# Binder swaps against a putative pterin-4-alpha-carbinolamine dehydratase

The target is a putative pterin-4-alpha-carbinolamine dehydratase from Paenibacillus.

Target sequence: MAAANKLSYDQVAVKLAGLNGWNLRDERTIEKTYECRDFKTAIDFVRRVADVAESLKHHPFIKVDDRRVTMQLSTHDAGGLTDLDFTSAVQYDGVLPVA

Starting minibinder sequence: SKREYKGLLKELDDKVDEYERLYGEKKISEKYYKNFASKAAIVLEPMLEKNKKDEEISGLIIEQTKINIKKFSNPDVKAQYKRLLPKLKAIAAQ

Predicted complex (target, then binder):
Amino acid sequence: MAAANKLSYDQVAVKLAGLNGWNLRDERTIEKTYECRDFKTAIDFVRRVADVAESLKHHPFIKVDDRRVTMQLSTHDAGGLTDLDFTSAVQYDGVLPVA
Amino acid sequence: SKREYKGLLKELDDKVDEYERLYGEKKISEKYYKNFASKAAIVLEPMLEKNKKDEEISGLIIEQTKINIKKFSNPDVKAQYKRLLPKLKAIAAQ
């Protein structure tokens, strides 16, 4: 597995500008909360996210609170955010279009 | 460092092209498009503040702002960037 390159603050800011609803939780983590229609839809969303995460071999922290799903992305091996975190964010947004 | 900022501005410019295409094809809403345009503006000002003493980098940032004025088709977004440009020039002149 090739070593991932940690992104600079300005690189992160540019990539975040291209996303909707993703924000820095801290210097090393981006976070988004998805509001689903109901709990069953939230669980279905999480299942589809899991399929994407397996495909990417990179998975988020996931918290489910009723119909709200909070996801956090970071690359531990890089000590921060990498391109893979942003690729992941784009693909997770593709699983559930935000209304 | 200069190479890094050239790369960042190219990435931002590519996103402008992408959002302009999607907006023109009616694949994204005006609200979604304007949200992107505002976020891109928010990135440019701090980037300039950080680099205002470097004439090459600050010049590239100002040039990208001029390019954004030309590329964004939405009149409210164009107006937003037309108001941003003199602020950035003033910062670079400090």

However plausible they look, all structures and binding effects here are computed, not measured.

## Around target D10 and V14

Q: Binder L12 rests against target V14, and binder K50 forms a salt bridge with target D10. What does L12E+K50A do?

A: It is predicted to destabilize the complex greatly, and no reliable pose emerges. Placing a charge beside a valine and removing a salt bridge could both contribute.

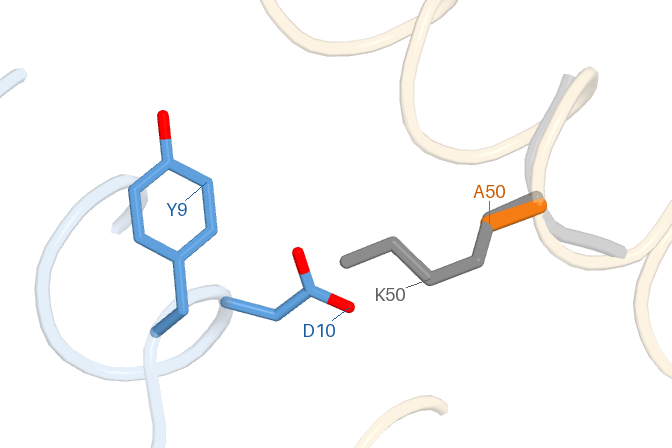
K50A is overlaid on the parent pose, with the old side chain gray, the new one orange, and target Y9 and D10 blue. Dashes in these pictures mark polar contacts in a single prediction; the text follows the consensus of the predictions, so the two can differ.

Q: Binder M47 grazes target D10 and V14, while binder D76 has no lasting target contact. How does M47F+D76E fare?

A: The pair is predicted to stabilize the complex, and this design becomes the parent sequence. F47 packs against target D10 and V14, although binder E11 loses its packing with target K15, and binder L12 with target V14. E76 makes no steady contact, so the ring is the likelier contributor, but neither swap is tested alone.

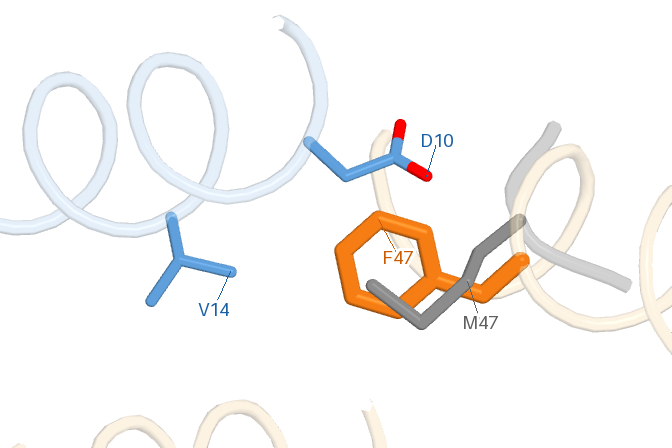
M47F is shown with target D10 and V14.

## Where the target helix meets its loop

Q: Binder K39 lies against target A17 and hydrogen bonds to the backbone of target L16 and L19. What follows from K39L?

A: Severe destabilization is predicted, with no dependable pose. Leucine probably lacks both the reach and the polar tip to engage this exposed backbone.

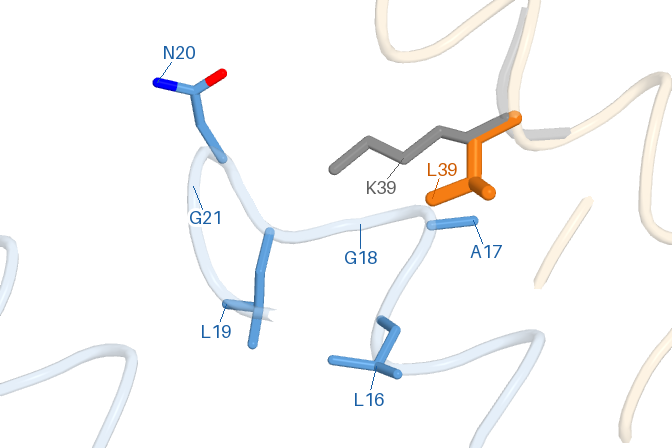
K39L is overlaid on the parent pose beside target L16 through G21.

Q: Binder F36 covers target A17 and G18, next to the backbone bonds of binder K39. What about F36V+K39R?

A: These swaps are predicted to destabilize the complex sharply. R39 keeps lysine's contacts and adds a bond to the target W22 backbone, but V36 only brushes target A17, L19 and N20. Lost aromatic packing may outweigh the added bond, though arginine could carry its own cost.

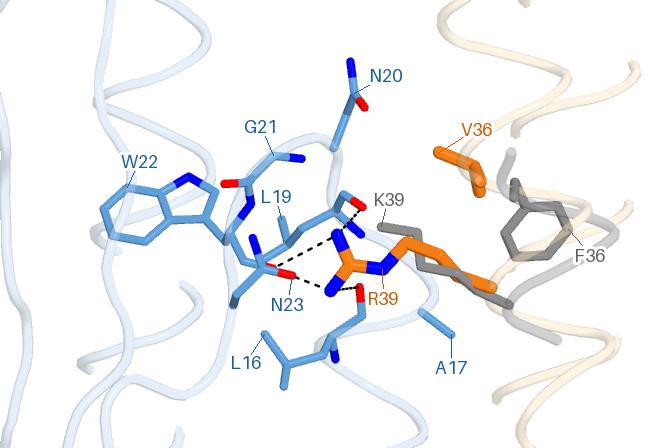
F36V+K39R is shown with target L16, A17 and L19 through N23.

## Along binder helix 2

Q: Binder N35 hydrogen bonds to target N20, and binder F47 sits on target D10 and V14. What does N35H+F47K do?

A: A much less stable complex is predicted, without a trustworthy pose. Lysine may replace the ring poorly against target V14, and histidine may disturb the bond to target N20.

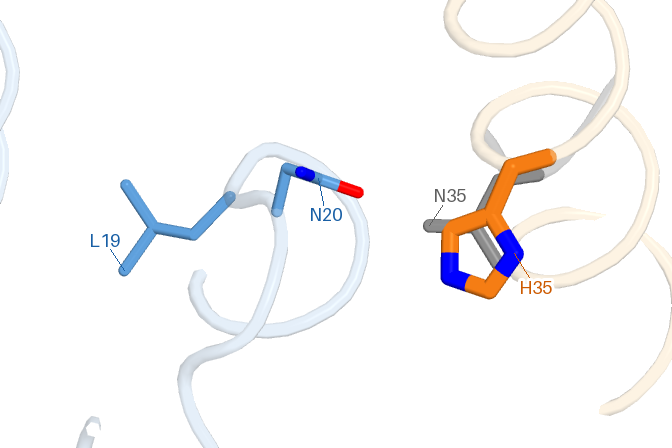
N35H is overlaid on the parent pose near target L19 and N20.

Q: Binder K50 packs and pairs its charge with target D10, which binder F47 also touches. How does F47K+K50Y compare with the parent sequence?

A: It is predicted to destabilize the complex heavily, and the pose is uncertain. A lysine at binder position 47 apparently cannot make up for losing both the ring there and the original salt bridge.

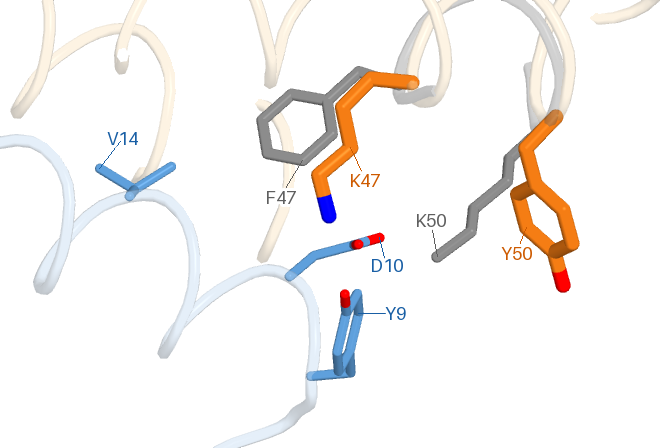
F47K+K50Y is overlaid on the parent pose near target Y9, D10 and V14.

## Over target G18

Q: Binder Y19, on helix 1, hydrogen bonds to the backbone of target G18. What happens when Y19F removes its hydroxyl?

A: The swap is predicted to stabilize the complex and joins the parent sequence. F19 packs against target G18, binder F36 leaves that glycine, and binder Y32 gains a bond to its backbone. Glycine leaves a flat stretch of backbone exposed, which plausibly suits a plain ring.

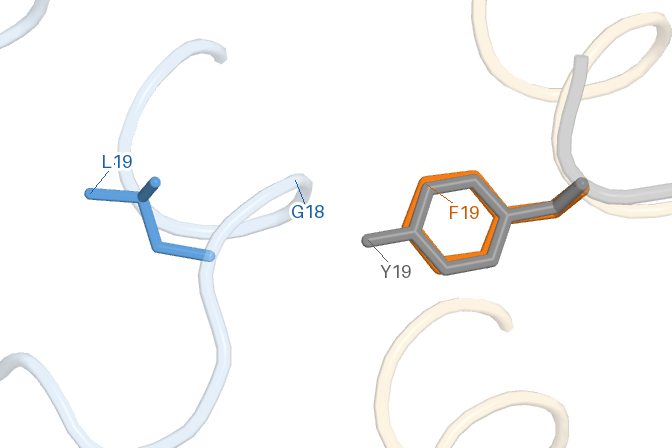
Y19F is shown with target G18 and L19.

Q: Binder F19 now lies on target G18. What is the effect of F19L?

A: Strong destabilization is predicted, and no convincing pose is found. Hydrophobicity alone seems insufficient, perhaps because the shorter, branched leucine offers no flat face.

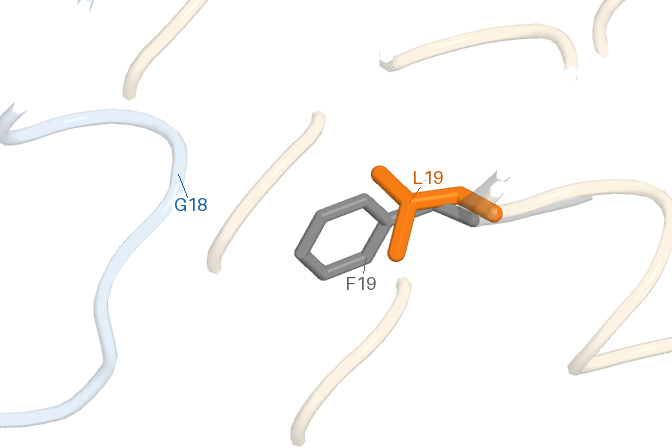
F19L is shown with target G18.

Q: Binder R3 has no persistent target contact, while binder F19 covers target G18. How does R3Q+F19M fare?

A: This design is predicted to destabilize the complex. Q3 finds no steady partner, and M19 only skims target G18. Binder F36 returns to that glycine, while binder Y32 loses its bond there. Flexible methionine probably covers the site less well than a ring.

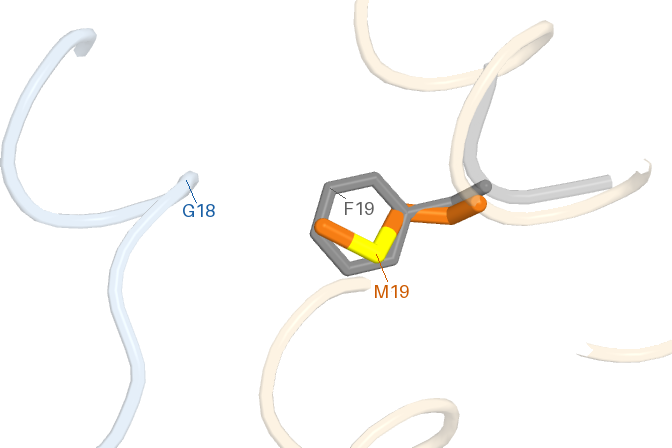
F19M is shown with target G18.

## The target's helical face and adjoining loop

Q: Binder E11 touches target V14 and forms a salt bridge with target K15, while binder V43 meets target A13. What does E11W+V43W do?

A: The complex is predicted to be greatly destabilized, and the binder sits differently. W11 contacts target Y9, D10 and A13, hydrogen bonding to D10. W43 contacts target L16, N23 and L24, hydrogen bonding to N23. Two tryptophans may be too bulky for the original arrangement.

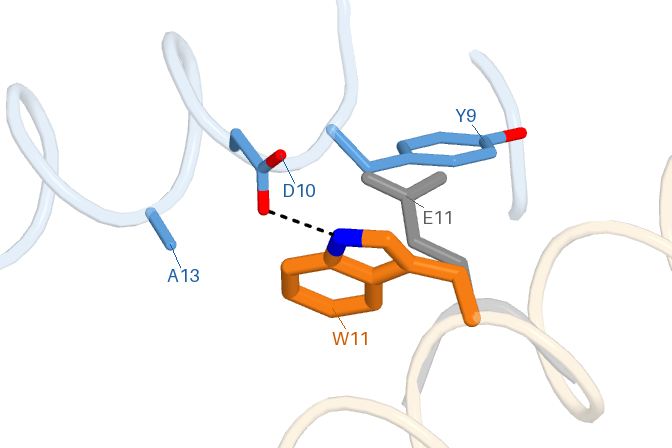
E11W is shown near target Y9, D10 and A13, with the parent binder overlaid on the new pose.

Q: Binder F36 rests on target A17. What comes of F36L?

A: It is predicted to destabilize the complex severely. L36 packs against target G18 and L19 instead, and binder Y32 loses its bond to the target G18 backbone. As with the earlier valine, the side chain may be too small to cover target A17.

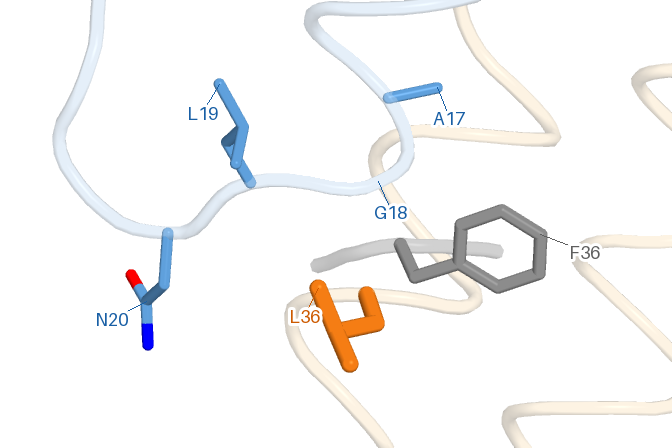
F36L is shown with target A17 through N20.

Q: Binder Y32 bonds to the target G18 backbone and leans on target N20. What does Y32R change?

A: Predicted stability is about the same, so the parent sequence stays. R32 reproduces both contacts, suggesting that neither requires a ring.

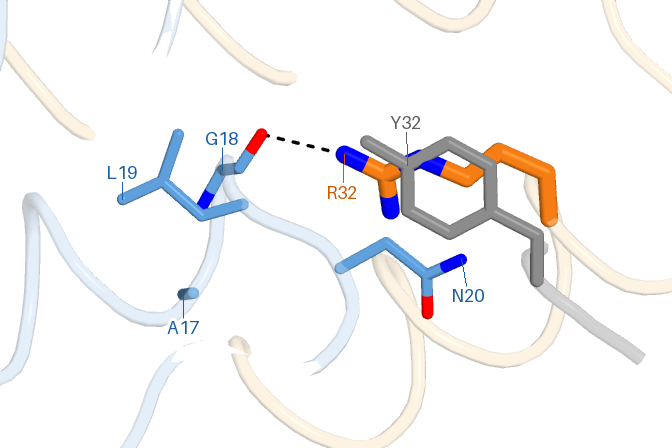
Y32R is shown with target A17 through N20.

Q: Binder V43 touches target A13, and binder P46 has no steady target partner. How does V43I+P46S fare?

A: Together they are predicted to stabilize the complex, and both enter the parent sequence. I43 reaches target V14 as well as A13, S46 makes no lasting contact, and binder K39 loses its bond to the target L19 backbone. Isoleucine may fill a small gap, and removing proline may steady helix 2, but their shares cannot be separated.

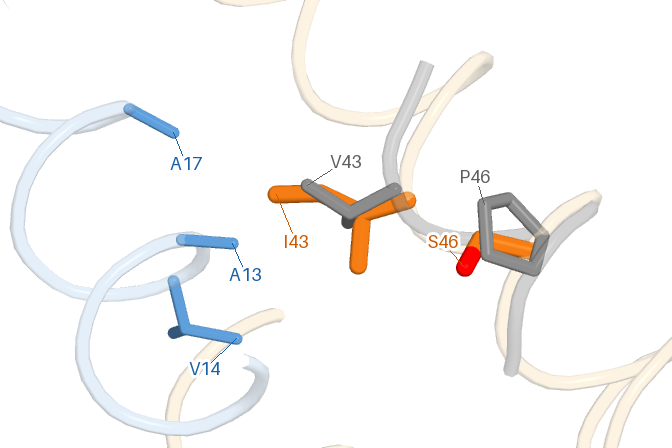
V43I+P46S is shown with target A13, V14 and A17.

## Along binder helix 1

Q: The binder's K15 lies against target V14. What does K15L do?

A: The swap is predicted to leave stability essentially unchanged and is not kept. Binder L15 touches target G18 instead, perhaps trading one modest contact for another.

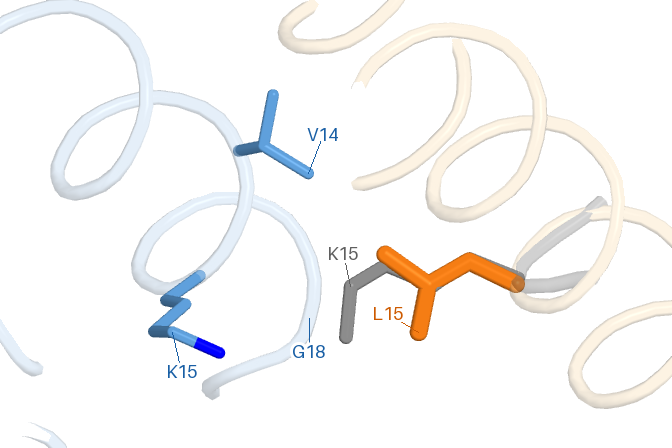
Binder swap K15L is shown with target V14, K15 and G18.

Q: Binder E4 hydrogen bonds to target S8, and binder F19 covers target G18. What about E4H+F19Y?

A: Destabilization is predicted. H4 packs against target Q11 instead, while Y19 both touches target G18 and bonds to its backbone. Binder E11 and L12 regain packing with target K15 and V14, respectively. Binder Y5 loses packing with target D10, and binder Y32 loses its contacts with target G18 and L19. The result fits the earlier preference for phenylalanine, although E4H may contribute.

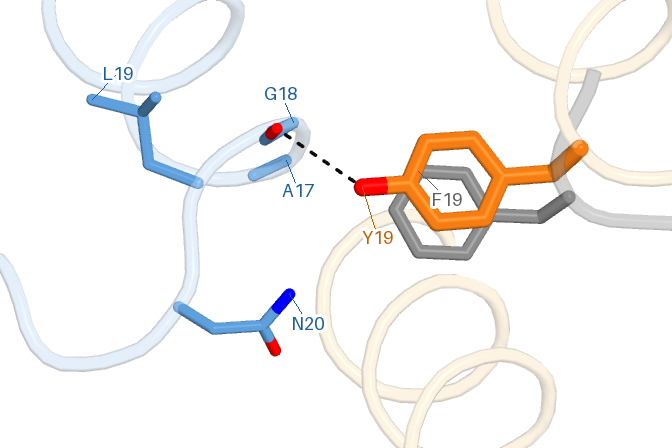
F19Y is shown with target A17 through N20.

## Beside target N20

Q: In the current parent sequence, binder Y32 bonds to the backbone of target G18 and N20 and packs against target L19 and N20. What does Y32R do here?

A: No appreciable change in stability is predicted, and tyrosine stays. R32 keeps the packing and bonds to the backbone of target G18 and L19, apparently an even exchange.

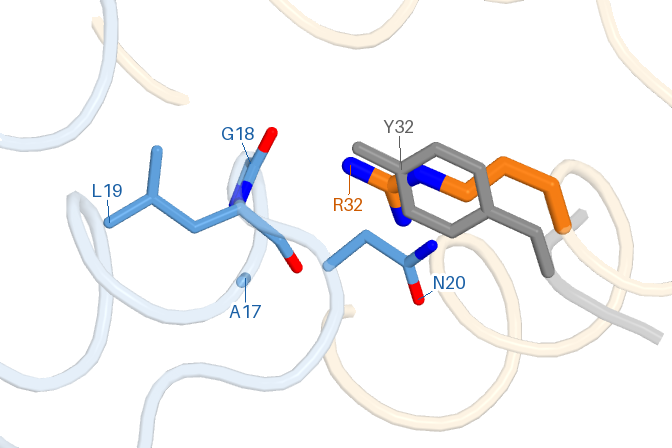
Y32R is shown beside target A17, G18, L19 and N20.

Q: Starting from those same contacts of binder Y32, how does Y32E fare?

A: The complex is predicted to be about as stable, and the swap is not carried forward. E32 only grazes target N20, while binder K39 regains its bond to the target L19 backbone. That bond may compensate, or binder position 32 may simply contribute little.

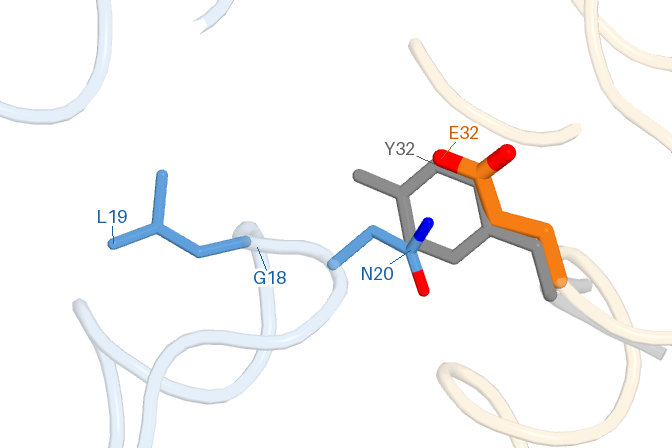
Y32E is shown with target G18, L19 and N20.

## The whole interface

The best design carries Y19F+V43I+P46S+M47F+D76E, which together are predicted to stabilize the complex greatly relative to the start.

Final sequence: SKREYKGLLKELDDKVDEFERLYGEKKISEKYYKNFASKAAIILESFLEKNKKDEEISGLIIEQTKINIKKFSNPEVKAQYKRLLPKLKAIAAQ

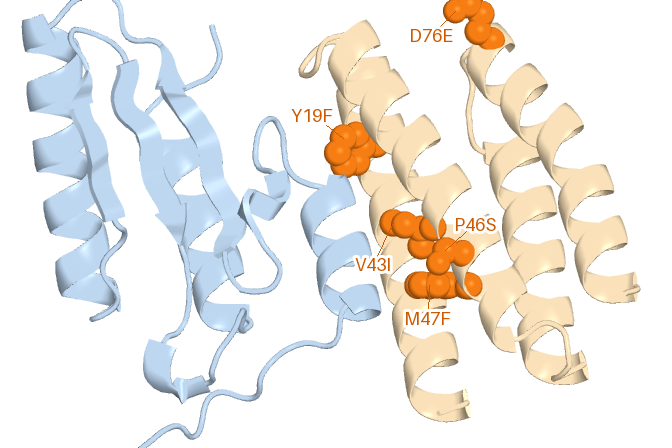
The final complex shows the target in pale blue, the binder in pale orange, and side chains that differ from the start as orange spheres.

The predictions favor a binder that covers the target helix with closely fitted nonpolar side chains. The clearest cases are binder F19 over target G18 and binder F36 over target A17. Paired swaps also support binder I43 against target A13 and V14, and binder F47 against target D10 and V14.

Around this patch, they favor keeping binder K39 near the end of the target helix. Less directly, they support the salt bridges from binder E11 to target K15 and from binder K50 to target D10. Binder positions 15 and 32 tolerate the swaps tried.

In the binder, the predictions argue against aliphatic replacements at 19 or 36, tyrosine at 19 and leucine at 39. On paired evidence, they also disfavor lysine at 47 and tryptophans at 11 and 43 together.